Mutations in a minibinder against RibT

Our target was RibT, a riboflavin biosynthesis acetyltransferase from Fructobacillus: MLIPTRPDDEKIVMGLFSLVPELKDLSHLKQVLDLYEQPNFQLFFWQPDQLDSINGLLGFERYRDKVLIVRHLILTPGAPKKATHAQMLTDLQEFYPNMTIMGTLETQTYIDKWRKHYTKPKSYN

We began with this 89-residue minibinder: SDEENAQELLYFVARVLVENEKKSSKALAKYVKSMIEVLKDQPGYEILKKNLLAILKGIKGSEEDKKKAYKAAKKFIKEFEKEQAKKAQ

The two are predicted to dock like this:
Amino acid sequence: MLIPTRPDDEKIVMGLFSLVPELKDLSHLKQVLDLYEQPNFQLFFWQPDQLDSINGLLGFERYRDKVLIVRHLILTPGAPKKATHAQMLTDLQEFYPNMTIMGTLETQTYIDKWRKHYTKPKSYN
Amino acid sequence: SDEENAQELLYFVARVLVENEKKSSKALAKYVKSMIEVLKDQPGYEILKKNLLAILKGIKGSEEDKKKAYKAAKKFIKEFEKEQAKKAQ
Repeated sequence: MLIPTRPDDEKIVMGLFSLVPELKDLSHLKQVLDLYEQPNFQLFFWQPDQLDSINGLLGFERYRDKVLIVRHLILTPGAPKKATHAQMLTDLQEFYPNMTIMGTLETQTYIDKWRKHYTKPKSYN
Repeated sequence: SDEENAQELLYFVARVLVENEKKSSKALAKYVKSMIEVLKDQPGYEILKKNLLAILKGIKGSEEDKKKAYKAAKKFIKEFEKEQAKKAQ
């Protein structure tokens, strides 16, 4: 499930971003935090279900009502086995059912893998 | 319009390419191939696909071809952002 981040969550957000090796550099981390302060850029915490703790961070850019560009797709190393990048993307697609998910160079591999198993029609006509 | 939608999607692909210009041509080519599949249901796809195939050819070409492809992408980004700023005025 997806949970919007708040300004007072900054320490938790920084901790999750630090799982990305390039973002252990504070100047790079600051640039990423500034990115998500812009309009149409969003950070959601992710957890497998309501009874779990926060196990992930999902960062994306919205373009109108058409496209989501997934920029960050982060899971903690201690996350339960049901916590997968594919489940995060499924939750994102269900939150925005009419939008197309695309990625960046770093995230597109996860999206391609997810689309192979998720893109099967749920509609039976 | 279809052409406008194709230009908007091309803009985001161009941004990803320029942000990653120093990465391997193989990785960038794989990304462009993914976009050809992901975006095929979008309005203006035939225009978009033509441009994506041209980008792919440039990325996989000589060092000169790659340099030209990135120069064109940077120019397109500048022109697109300038047009969007005019519409916001």

The binder's first two helices lay across target strands bearing Tyr63, Ile69, Thr100 and Met102, the loop from Thr104 to Glu106, and a helix bearing Gln108, Asp112 and Arg115. All structures and binding effects here were predicted, and experiments might show otherwise. Each mutant was made from, and compared with, the best design so far, which I'll call the reference.

Mutant 1 had tyrosine in place of Asn20 and glutamate in place of Tyr31. Both original residues touched target Leu105; Tyr31 also met Thr104 and Gln108 and hydrogen-bonded to the Gly103 backbone. Adding these mutations was predicted to make binding far weaker. The binder could not be placed reliably, so contacts offered no explanation, and neither mutation could be singled out.

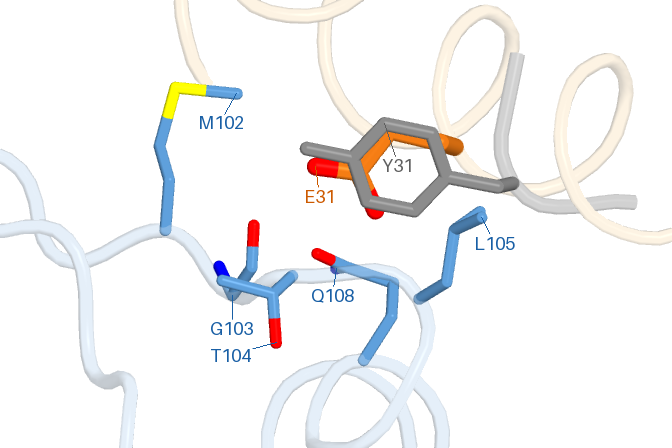
Glutamate (new, orange) in place of Tyr31 (old, gray), with target Met102 to Leu105 and Gln108 in blue. Only one of the repeated predictions is pictured each time, with dashes for its possible hydrogen bonds; the discussion ignores those that don't recur across predictions.

Mutant 2 had lysine in place of Glu3, a first-helix residue with no lasting target contact. The substitution was about neutral for predicted affinity. Lysine found no partner either, probably explaining why reversing the charge mattered little.

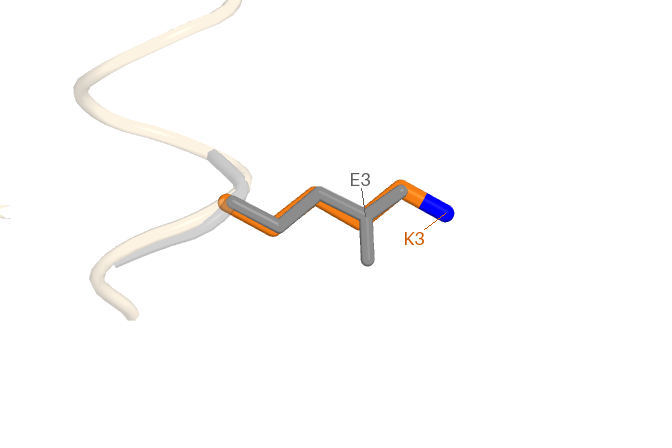
Lysine in place of Glu3, with the old binder overlaid on the new pose and no target residue nearby.

Mutant 3 had phenylalanine in place of Leu39, which only grazed target Thr100 from the second helix. The prediction classed it as affinity-enhancing, and it became the reference. The ring rested against Thr100 and Met102, apparently covering surface that leucine could hardly reach.

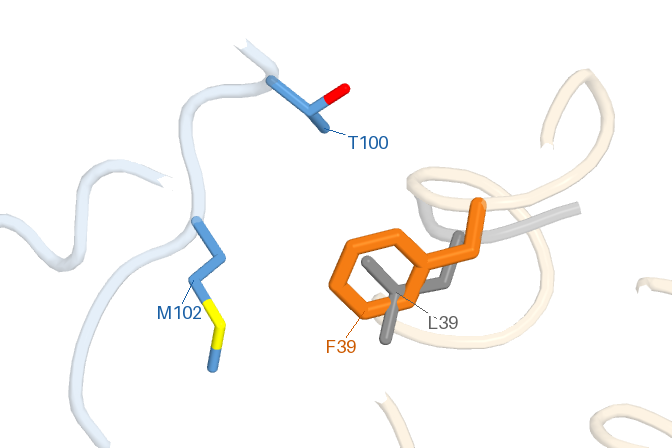
Phenylalanine in place of Leu39, beside target Thr100 and Met102.

Mutant 4 had tryptophan in place of Asn5, which hydrogen-bonded to target Lys66, and glutamate in place of Val38, which leaned on target Arg115. Computed binding fell far below the reference. Tryptophan touched Lys66 and Val67, while glutamate paired with Arg115 but sat near the target's negative Asp112. Repulsion may have outweighed that salt bridge, though the bulky tryptophan could also have been responsible.

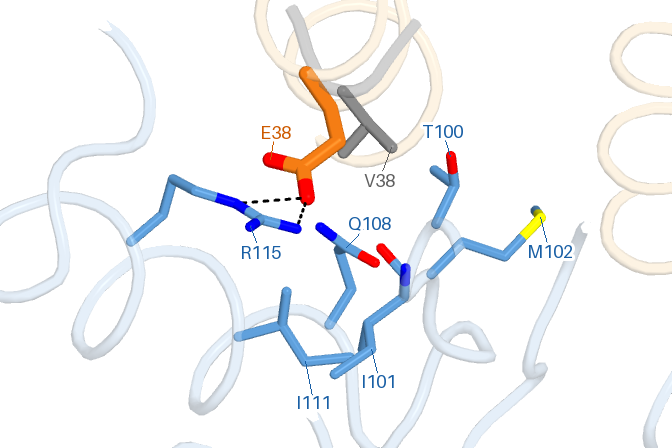
Glutamate in place of Val38, with target residues including Met102, Gln108 and Arg115.

Mutant 5 had tryptophan in place of Tyr31, the second-helix ring lying along the target loop. This variant was expected to bind about as strongly as the reference, so tyrosine stayed. Tryptophan kept the Gly103 hydrogen bond and most of the packing, and reached Met102, suggesting room for a larger ring but no reward.

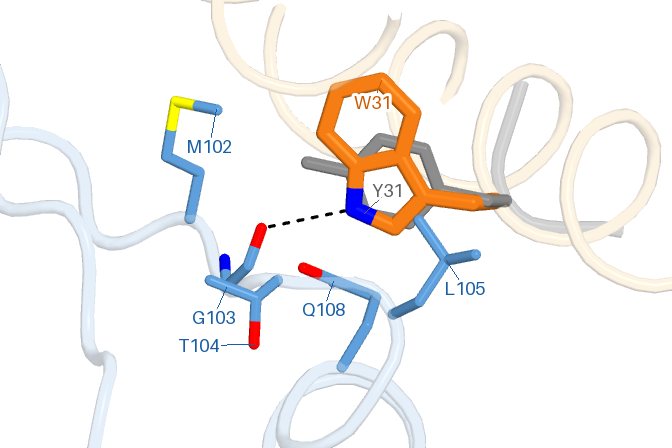
Tryptophan in place of Tyr31, against target Met102 to Leu105 and Gln108.

Mutant 6 had lysine in place of Arg15 and glutamine in place of Asn20, both in the first helix. Arginine paired with target Glu61 near the like-charged Arg71, and asparagine touched Leu105. Versus the reference, this mutant was predicted to bind better, and both mutations were carried forward. Lysine made no persistent contact, while glutamine added hydrogen bonds to Glu106 and the Leu105 backbone, probably thanks to its extra methylene.

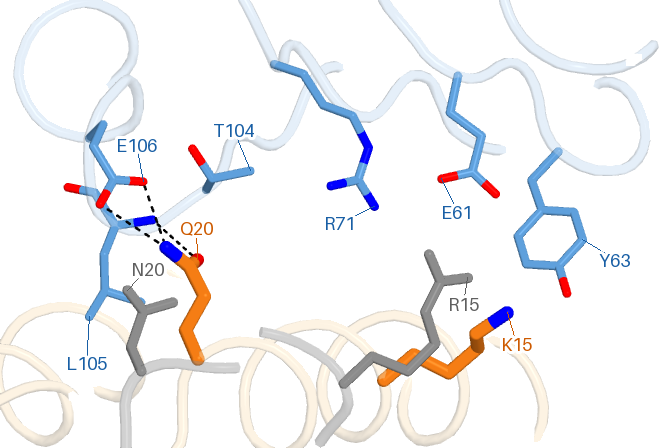
Lysine in place of Arg15 and glutamine in place of Asn20, with target Glu61, Arg71, Leu105 and Glu106.

Mutant 7 put arginine back in place of Lys15, which had no regular partner. This was expected to make binding little different, and lysine stayed. Arginine regained target Glu61, perhaps offset by repulsion from Arg71. That pointed to Gln20 as the source of the previous gain.

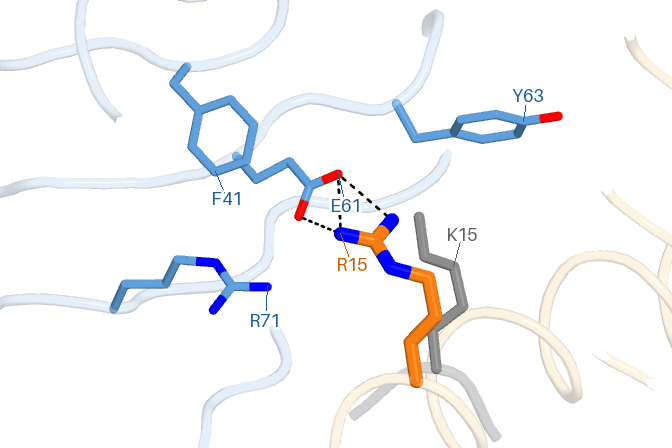
Arginine in place of Lys15, near target Phe41, Glu61, Tyr63 and Arg71.

Mutant 8 had isoleucine in place of Tyr31, which covered target Gly103 to Leu105 and Gln108. The substitution greatly reduced predicted affinity. Isoleucine still touched all but Gly103, yet its branched shape was presumably a poor substitute for a flat ring against this loop.

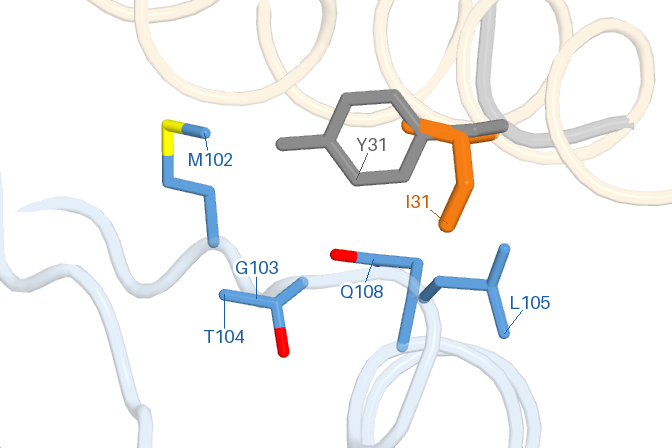
Isoleucine in place of Tyr31, with target Met102 to Leu105 and Gln108.

Mutant 9 had tyrosine in place of Glu19, which formed a salt bridge from the first helix to target Arg71. The prediction classed it as affinity-reducing. Tyrosine merely brushed Arg71, so the lost charge pair was the likely cost.

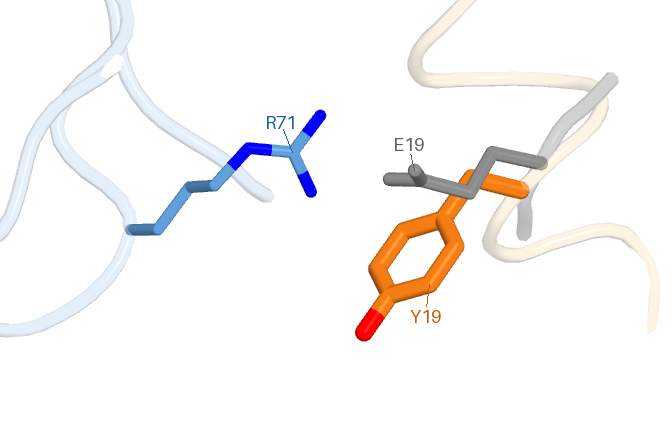
Tyrosine in place of Glu19, beside target Arg71.

Mutant 10 had arginine in place of Lys30, a second-helix residue scarcely reaching target Thr109. Computed binding showed no real change from the reference, which we kept. Arginine held no stable contact, suggesting a peripheral position.

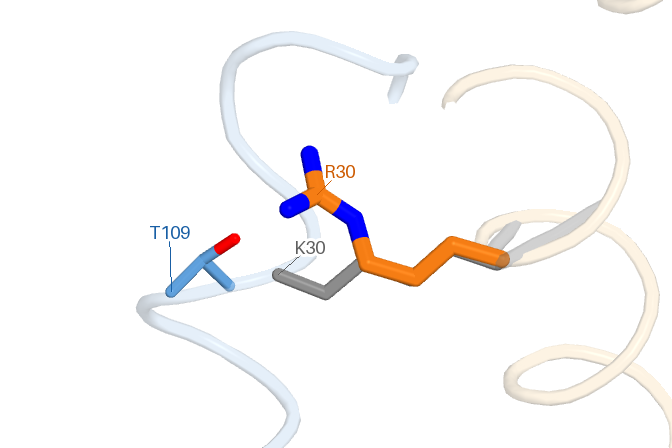
Arginine in place of Lys30, near target Thr109.

Mutant 11 had phenylalanine in place of Tyr31, removing the hydroxyl that bonded to target Gly103. This variant was predicted to bind about as strongly as the reference and was not adopted. The ring kept all of tyrosine's packing partners, implying that the hydrogen bond was dispensable.

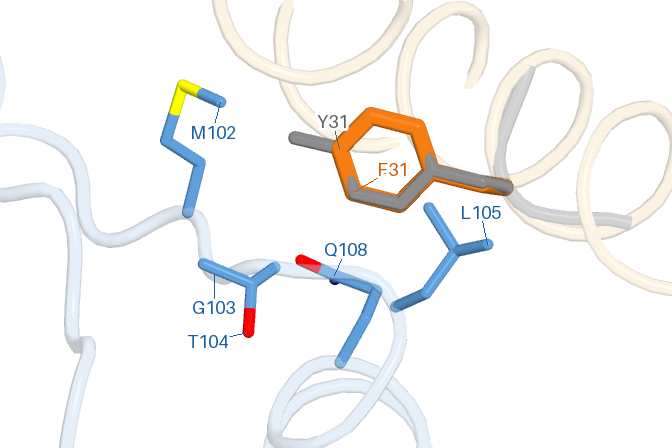
Phenylalanine in place of Tyr31, against target Met102 to Leu105 and Gln108.

Mutant 12 had methionine in place of Phe39, which rested on target Thr100 and Met102. Versus the reference, it was modelled as binding worse. Methionine only skimmed Met102; like leucine, it was hydrophobic but seemed to lack the breadth to cover this patch.

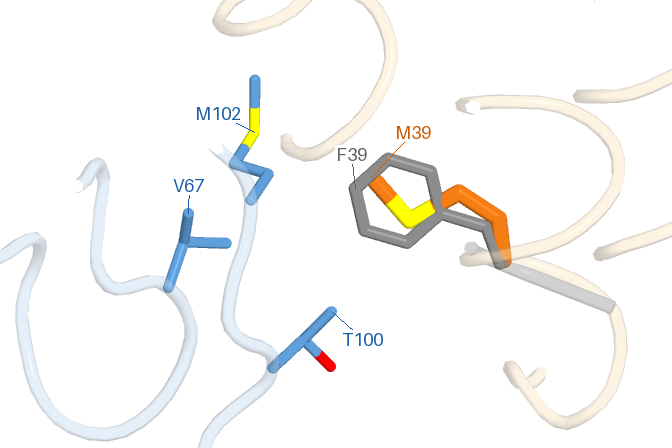
Methionine in place of Phe39, with target Val67, Thr100 and Met102.

Mutant 13 had threonine in place of Phe80, a fourth-helix residue with no sustained target contact. The mutation was expected to leave binding much the same, and the reference stood. Threonine also stayed off the target, and binder Gln84 lost its hydrogen bond to target Arg64, apparently at little cost.

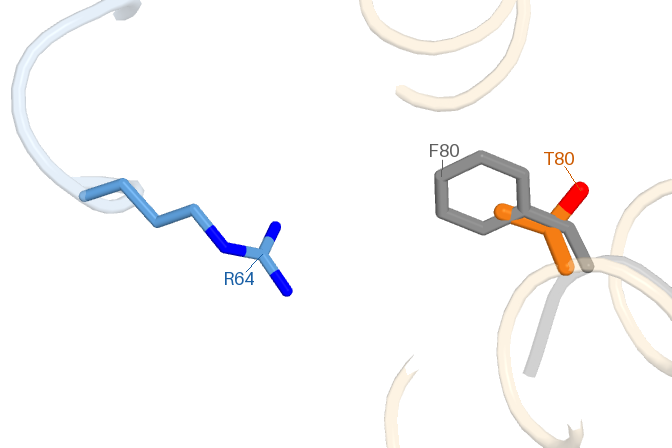
Threonine in place of Phe80, with target Arg64.

Mutant 14 had phenylalanine in place of Leu28, which pressed on target Leu105 from the second helix, and aspartate in place of the noncontacting Phe80. Together they reduced predicted affinity. The new ring hardly met Leu105, aspartate found no partner, and binder Glu19 and Gln20 lost their respective bonds to Arg71 and the Leu105 backbone. Either mutation might have shifted how the helices sat.

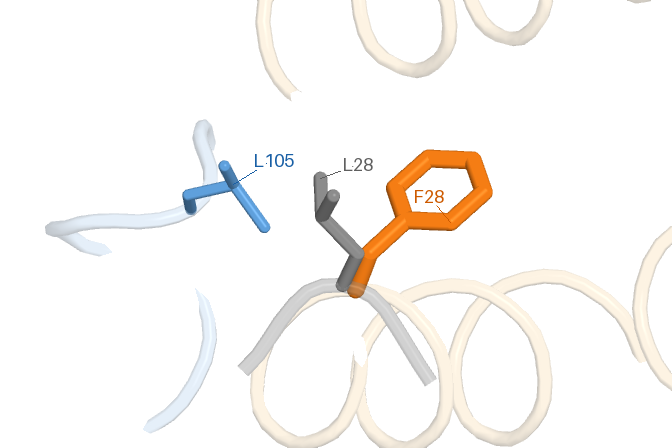
Phenylalanine in place of Leu28, beside target Leu105.

Mutant 15 had asparagine in place of Lys23, a loop residue touching target Leu105 and pairing with Glu106, and histidine in place of Tyr31, which lay along Gly103 to Leu105. The prediction classed it as roughly affinity-neutral, and neither mutation was kept. Asparagine retained Leu105 without the salt bridge, and histidine met Thr104, Leu105 and Gln108. Isoleucine had those same partners, which strengthened the case for ring shape.

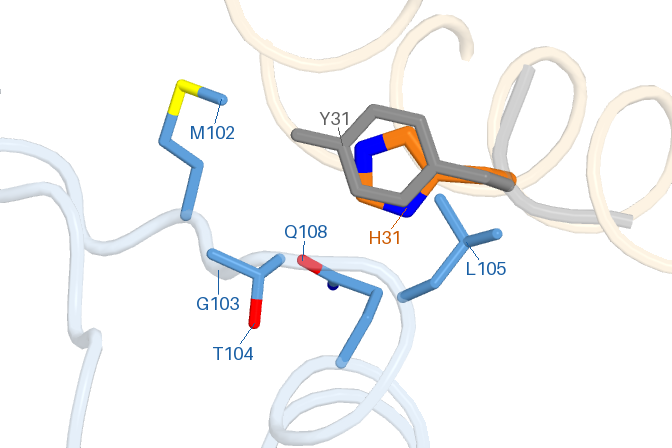
Histidine in place of Tyr31, with target Met102 to Leu105 and Gln108.

Mutant 16 had asparagine in place of Gln20, which hydrogen-bonded to target Leu105 and Glu106, and glutamate in place of Gln84, which bonded to target Arg64 from the fourth helix. Computed binding was a step back from the reference. Glutamate formed a salt bridge with Arg64, while asparagine kept only its packing against Leu105. The lost hydrogen bonds were the likelier cause, though glutamate was never tested alone.

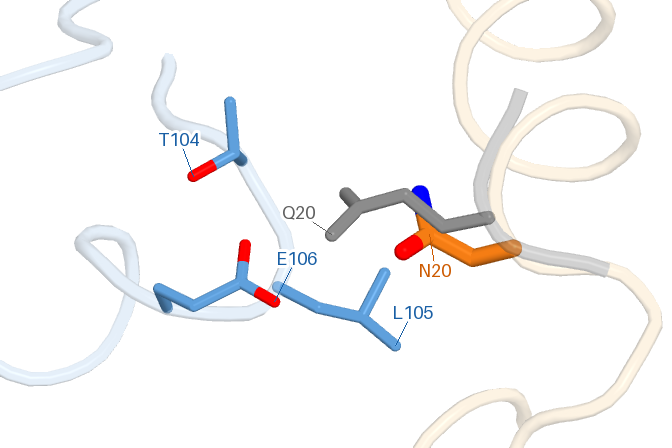
Asparagine in place of Gln20, beside target Thr104, Leu105 and Glu106.

The best design overall was mutant 6, carrying Lys15, Gln20 and Phe39, and it was predicted to bind far better than the start: SDEENAQELLYFVAKVLVEQEKKSSKALAKYVKSMIEVFKDQPGYEILKKNLLAILKGIKGSEEDKKKAYKAAKKFIKEFEKEQAKKAQ

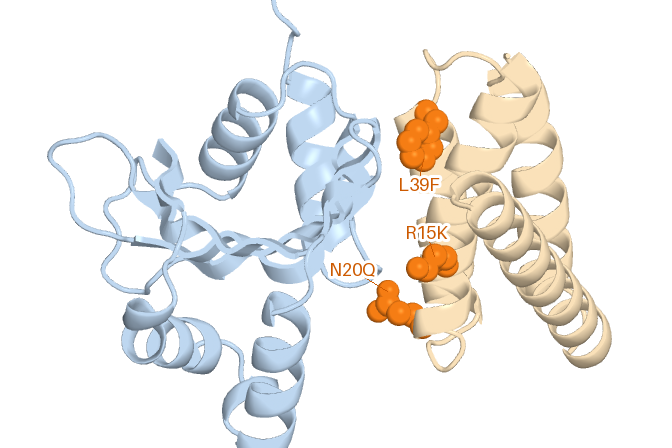
The final complex, with the target pale blue, the binder pale orange and side chains differing from the start as orange spheres.

So what did RibT want from a binder? The predictions favored an aromatic ring at binder position 31 against the target's Leu105 loop, and phenylalanine at 39 over target Thr100 and Met102. They also favored glutamine at 20, long enough to hydrogen-bond to that loop, and glutamate at 19 opposite target Arg71. Binder positions 3, 15 and 30 tolerated the swaps we tried. The predictions argued against isoleucine at 31, leucine or methionine at 39, and giving up the charge at 19. Less certainly, because the mutations came in pairs, they cautioned against bulky rings at 5, 20 or 28 and acidic side chains at 31, 38 or 80.